# Fitting a nanobody to the loops and helix of dihydroneopterin aldolase

How can one binding surface suit both oily side chains and groups that prefer water? This site on 7,8-dihydroneopterin aldolase sets a phenylalanine, a leucine and a proline-containing loop beside glutamates and an asparagine. Covering nonpolar surface is generally favorable, but covering polar groups has a cost unless the binder replaces the water they lose.

Target sequence: MDKIFLQGMKFYAYHGVFEEENKLGQIFVVDVQLSLDLTEASETDELETTVNYGEAYHLIEEEMKESSKLLEHVAGRIAKSLFAHYNRVVALSVRITKENPPIAGHYDGVGIEINRTR

Starting nanobody (VHH) sequence: EVQLVESGGGVVQPGGSLRLSCAASGFEFSLSPMYWYRQAAGIERELIAAIYPNGQITYVDSVKGRFTISRDNSENTMYLQMNSLRAEDTGLYYCATYNLPPLYTLLLYWGQGTLVTVSS

All structures and binding outcomes here are computed, and none is measured. Residues are numbered sequentially along each chain, without an antibody numbering scheme. Each candidate carries one or more swaps and is compared with the parent sequence, meaning the best design so far.

In the starting model, the binder's CDR1 and CDR2 loops meet the target loop running from N100 to H106. Binder Y35, Y37, L47 and Y98 gather around E20 on a target helix, while Y98 and L106, both in CDR3, cover target F18.

## CDR3 at target F18

Q: How does the L106->I candidate fare against the target, compared with the parent sequence?

A: It is predicted to fare worse. Binder L106 rests against the ring of target F18, and with isoleucine there the binder has no reliably modelled position. The two side chains are equal in size, but isoleucine branches closer to the backbone, so shape may matter here as well as hydrophobicity. The parent keeps L106.

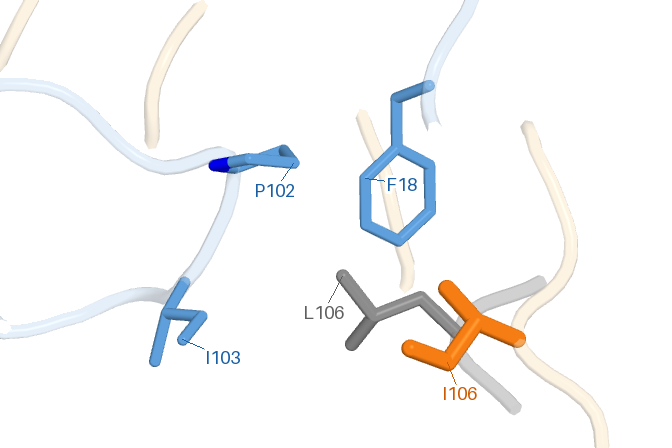
Binder L106->I beside target F18, P102 and I103, with the old side chain in gray, the new one in orange and target residues in blue. Each close-up shows one of several predicted models, with close polar atoms joined by dashes; some don't hold up in repeat predictions, and the text doesn't count them.

## CDR1 and CDR2 along the target loop and helix

Q: What is the predicted effect of L31->I on binding?

A: Neutral. Binder L31, in CDR1, lies against target A104, G105 and H106, and its backbone forms a hydrogen bond with the backbone of G105. Isoleucine preserves all of this, which suggests that the branch point matters little here. The swap is not carried forward.

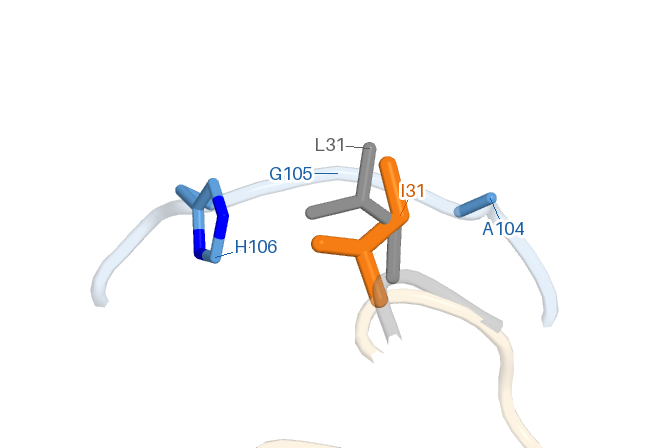
Binder L31->I beside target A104, G105 and H106.

Q: Is the S30->Y + T58->W candidate predicted to bind more strongly?

A: No, it is predicted to bind far more weakly. Binder S30 in CDR1 only grazes target H106, and T58 in CDR2 just reaches target Y12, L24 and G25. With large aromatic rings at both positions, no dependable complex emerges. Crowding is a plausible cause, but the loss cannot be assigned to either swap alone. Both are dropped.

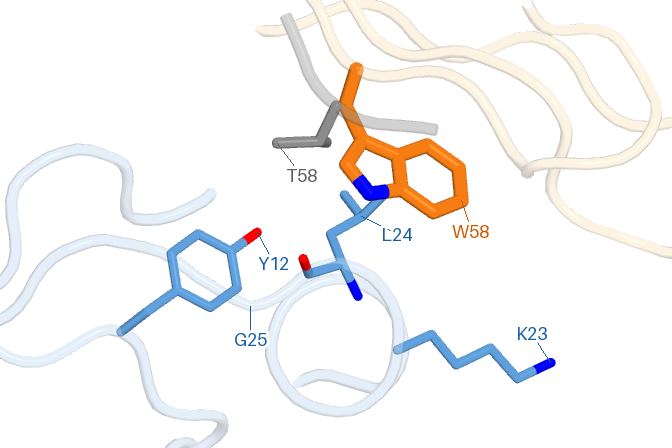
Binder T58->W beside target Y12, K23, L24 and G25.

Q: What binding outcome is expected for P33->D, relative to the parent sequence?

A: Binding is likely to be greatly impaired. Binder P33, in CDR1, nestles against target P102 and I103, a nonpolar match. The aspartate candidate cannot be placed with confidence. It probably suffers from bringing a charge to that nonpolar patch, and perhaps from losing proline's restraint on the backbone. P33 stays.

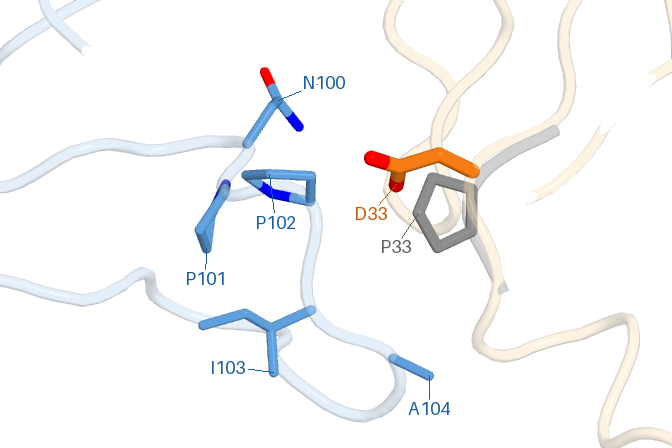
Binder P33->D beside the target loop from N100 to A104.

Q: How does the L31->T candidate compare with the parent sequence?

A: It fares about equally in the prediction. The smaller, more polar threonine gives up leucine's contact with target A104, but still lies against G105 and H106 and keeps the backbone hydrogen bond to G105. That bond uses no side-chain atoms, which may explain the tolerance. The parent is unchanged.

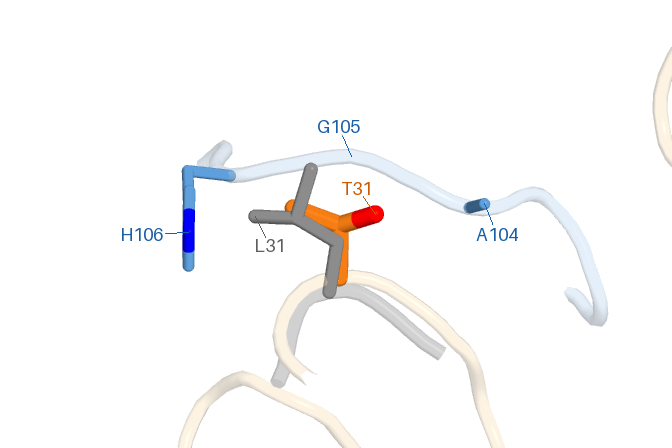
Binder L31->T beside target A104, G105 and H106.

Q: In brief, what effect is A50->V expected to have on binding?

A: A strongly negative one, by the prediction. Binder A50, in CDR2, makes only glancing contact with target L24. Valine adds nonpolar bulk near that leucine, yet the model no longer settles on a binding arrangement. There may be too little room for a branched side chain, since a light contact need not mean an empty cavity. A50 is retained.

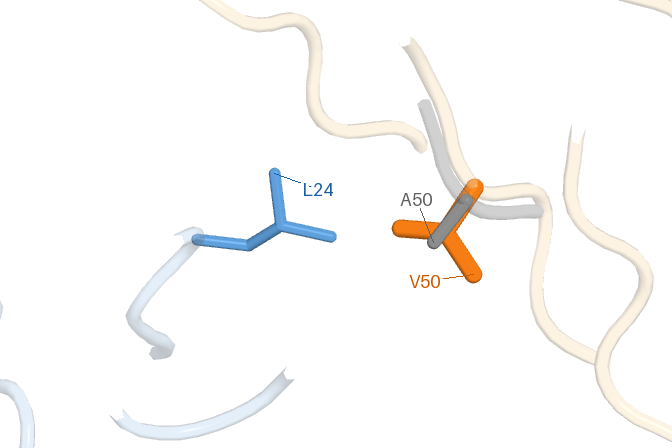
Binder A50->V beside target L24.

Q: Is stronger binding predicted for A50->I + Y59->A?

A: No, predicted binding is far weaker. Both CDR2 residues only brush target L24 in the parent, and the candidate yields no trustworthy placement. The result fits the idea that binder position 50 has little room, although removing the Y59 ring could also disturb the binder's own structure. Neither swap is kept.

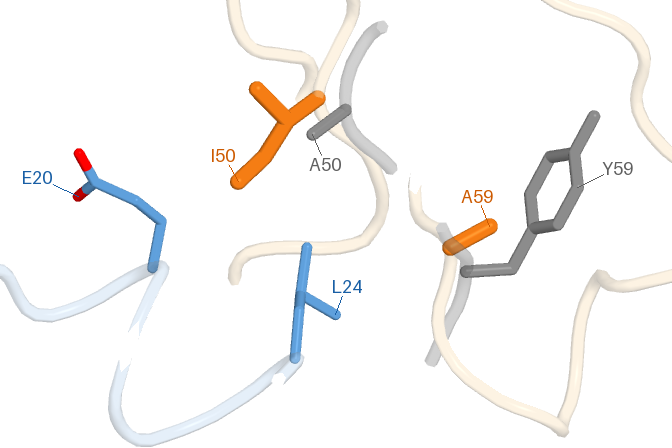
Binder A50->I + Y59->A with target E20 and L24.

## Contacts with the target's loops

Q: Relative to the parent sequence, what is the expected outcome of L106->Q?

A: Binding is likely to be severely impaired. Glutamine puts a polar amide where the CDR3 leucine covers target F18, and the modelled complex becomes uncertain. Together with the smaller loss for isoleucine, this suggests that the position needs a nonpolar side chain and prefers leucine's shape. L106 remains.

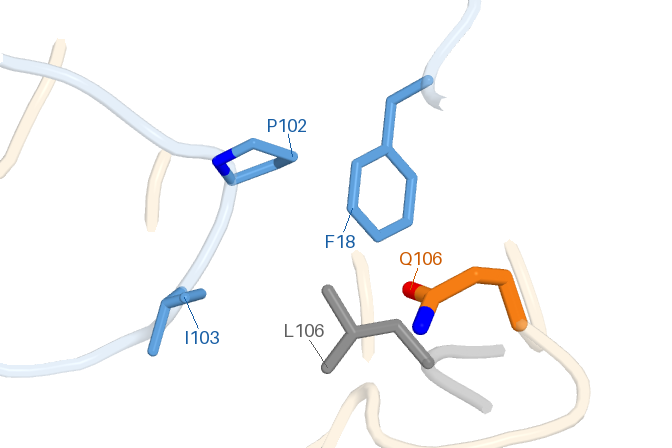
Binder L106->Q beside target F18, P102 and I103.

Q: How does Y52->N fare against the target?

A: It is predicted to fare worse than the parent sequence. Binder Y52, in CDR2, lays its broad side chain against target N100. Asparagine could in principle hydrogen-bond with another asparagine, but there is no reliable structure to support that here. The shorter side chain probably fails to replace the ring's contact surface, and Y52 stays.

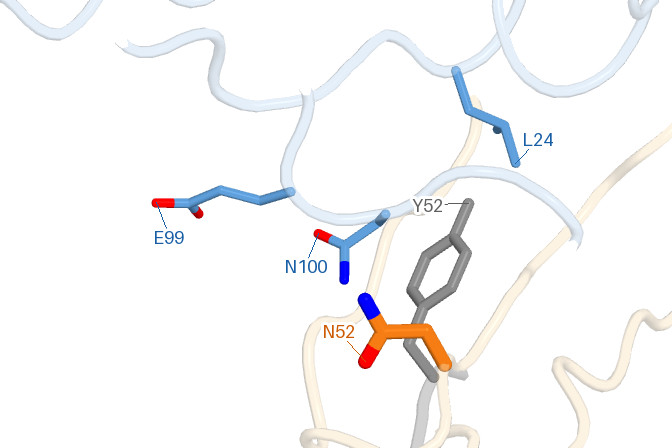
Binder Y52->N, laid onto the parent's pose, with target L24, E99 and N100.

Q: What is the computed effect of L31->F on binding?

A: Neutral. Like leucine, phenylalanine touches target A104, G105 and H106 and leaves the backbone hydrogen bond intact. Binder position 31 thus accepts aliphatic, small polar and aromatic side chains, as one might expect on an open surface. The parent sequence stands.

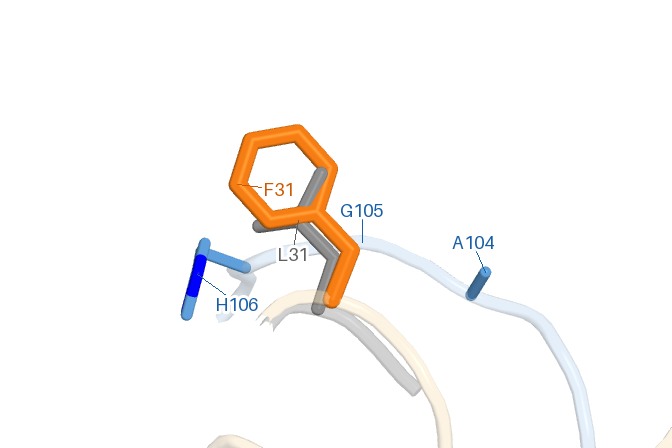
Binder L31->F beside target A104, G105 and H106.

## CDR3 beside the target helix

Q: Is the L108->K candidate predicted to bind the target more strongly?

A: Yes, it appears stronger in the model. Binder L108, in CDR3, scarcely reaches target E20 and offers nothing to its negative charge. Lysine is longer and positively charged, and it forms a salt bridge with that glutamate. Binder Y37, in the framework, also gains a hydrogen bond to target E19. Charge pairing is the likely source of the gain, perhaps helped by this added bond. K108 joins the parent sequence.

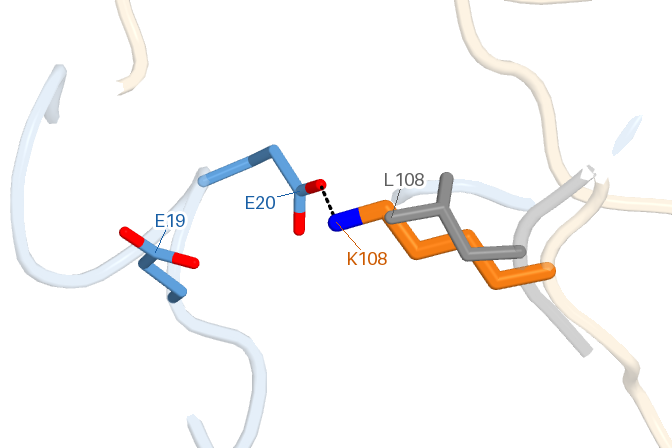
Binder L108->K beside target E19 and E20.

## The CDR1 and CDR2 face

Q: What outcome is expected when L31->I + T58->A is applied to this parent?

A: Binding is likely improved. In the current parent, binder L31 lies against target G105 and H106. I31 reaches A104 as well and keeps the backbone bond to G105. In CDR2, T58 only skims target Y12 and L24, whereas A58 settles against L24.

A small nonpolar side chain may let the target leucine come closer. The earlier neutral result for L31->I points toward T58->A as the cause, but that comparison uses a different parent, and the alanine swap is never tested alone. Both swaps are carried forward.

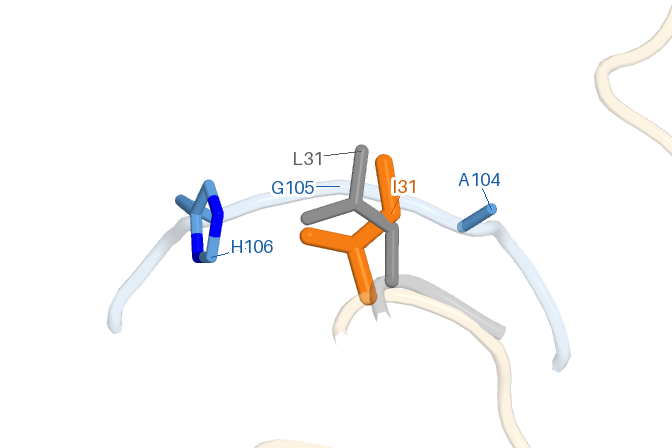
Binder L31->I with target A104, G105 and H106.

Q: How does the Y52->S candidate fare beside the updated parent sequence?

A: Its predicted binding is worse. Serine hardly reaches target N100, which the tyrosine covers. The neighboring CDR2 contacts also change: binder N54 loses its hydrogen bond to N100, and binder Q56 trades a bond to target E99 for one to N100. As with asparagine, a smaller polar residue seems a poor substitute for the ring, which may also help position its neighbors. Y52 is kept.

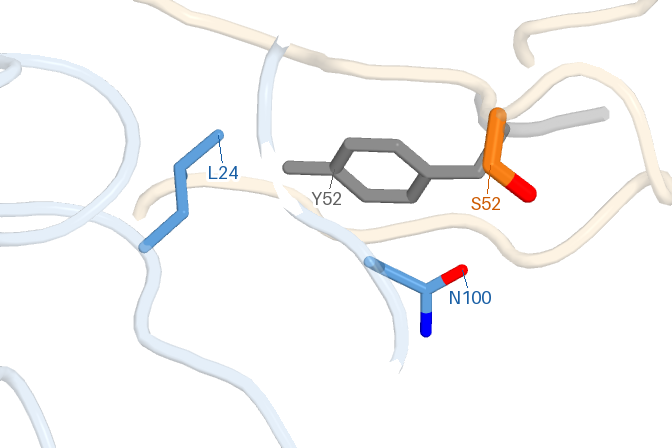
Binder Y52->S beside target L24 and N100.

## Positions in CDR3 and CDR1

Q: What is the predicted effect of the binder swap P101->D?

A: Positive. Neither proline nor aspartate at this CDR3 position makes a lasting contact with the target. Elsewhere, binder Y35 gains a contact with target P102. A change in the loop's shape or flexibility is possible, but the contacts do not establish why the candidate improves. D101 enters the parent sequence.

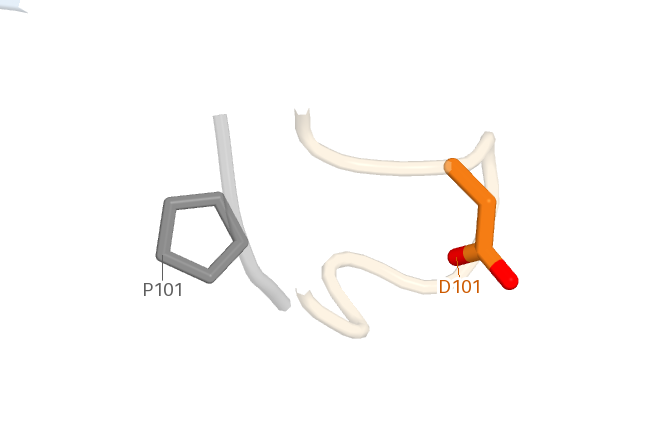
Binder P101->D, with the parent laid onto the candidate's pose and no target residue close enough to be drawn.

Q: Is S32->H predicted to strengthen binding?

A: No, modelled binding appears comparable. Binder S32, in CDR1, is at the edge of contact with target A104, and the larger histidine rests against it. Meanwhile, binder Q56 stops packing against target N100, so the gain and loss may cancel. The parent keeps S32.

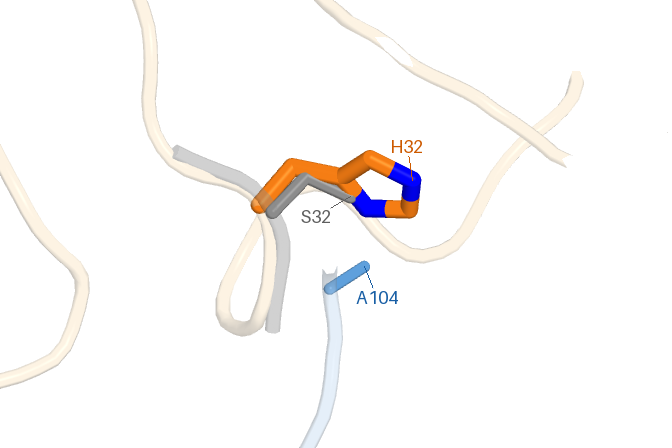
Binder S32->H beside target A104.

Q: What is the expected binding outcome of K108->L, relative to the parent sequence?

A: Binding is likely impaired. Returning to leucine removes the salt bridge with target E20, leaving only a faint contact, and binder Y37 loses its hydrogen bond to target E19. These are the interactions that arrive with lysine, which supports its continued value after the intervening swaps. K108 stays.

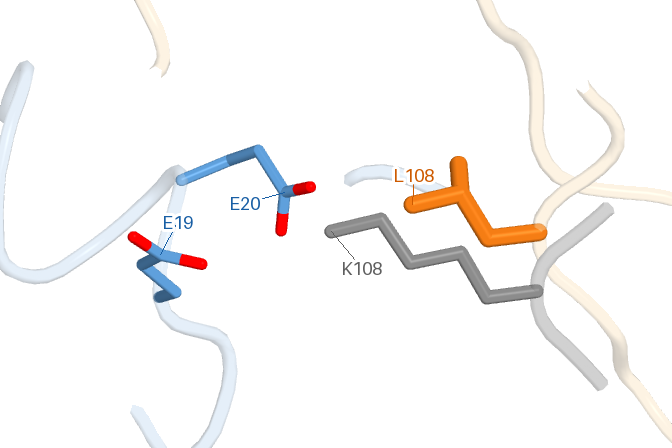
Binder K108->L beside target E19 and E20.

## The whole interface

The best design overall carries L31->I + T58->A + P101->D + L108->K. It is predicted to bind far better than the starting design, and its interface is modelled with moderate confidence.

Final sequence: EVQLVESGGGVVQPGGSLRLSCAASGFEFSISPMYWYRQAAGIERELIAAIYPNGQIAYVDSVKGRFTISRDNSENTMYLQMNSLRAEDTGLYYCATYNLDPLYTLLKYWGQGTLVTVSS

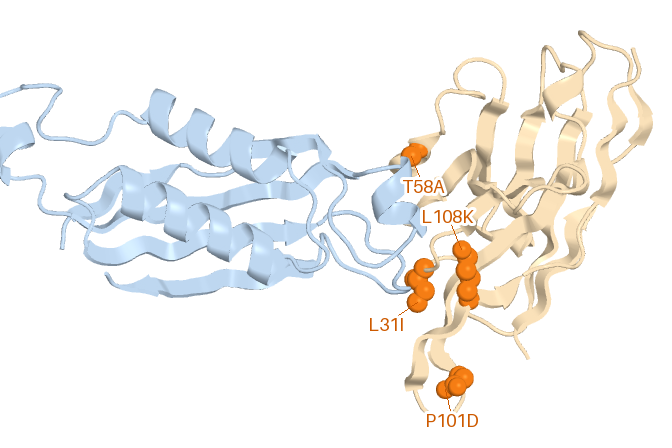
The whole final complex, with the target in pale blue, the binder in pale orange and the side chains that differ from the start as orange spheres.

At the target's acidic helix, the predictions favor a positive charge supported by hydrogen-bond donors. Binder K108 pairs with target E20, binder Y98 bonds to the same glutamate, and binder Y37 bonds to both E19 and E20. Binder Y35 and L47 pack alongside. Of these positions only 108 is varied, so the roles of the others rest on modelled contacts alone.

On the nonpolar patches, the predictions favor a close fit: binder L106 on target F18, binder P33 on target P102 and I103, and small residues at binder positions 50 and 58 near target L24. Target N100 is best served by the ring of binder Y52, with binder N54 and Q56 hydrogen-bonding to target N100 and E99, respectively. Binder position 31 keeps its backbone bond to target G105 with every side chain tried, and binder position 101 favors aspartate over proline for reasons that remain unclear.

The binder changes to avoid, on these predictions, are a negative charge at 33, a polar or differently branched residue at 106, a small polar replacement at 52 and loss of the positive charge at 108. Added bulk at 50 is also disfavored, as are large aromatic rings introduced together at 30 and 58.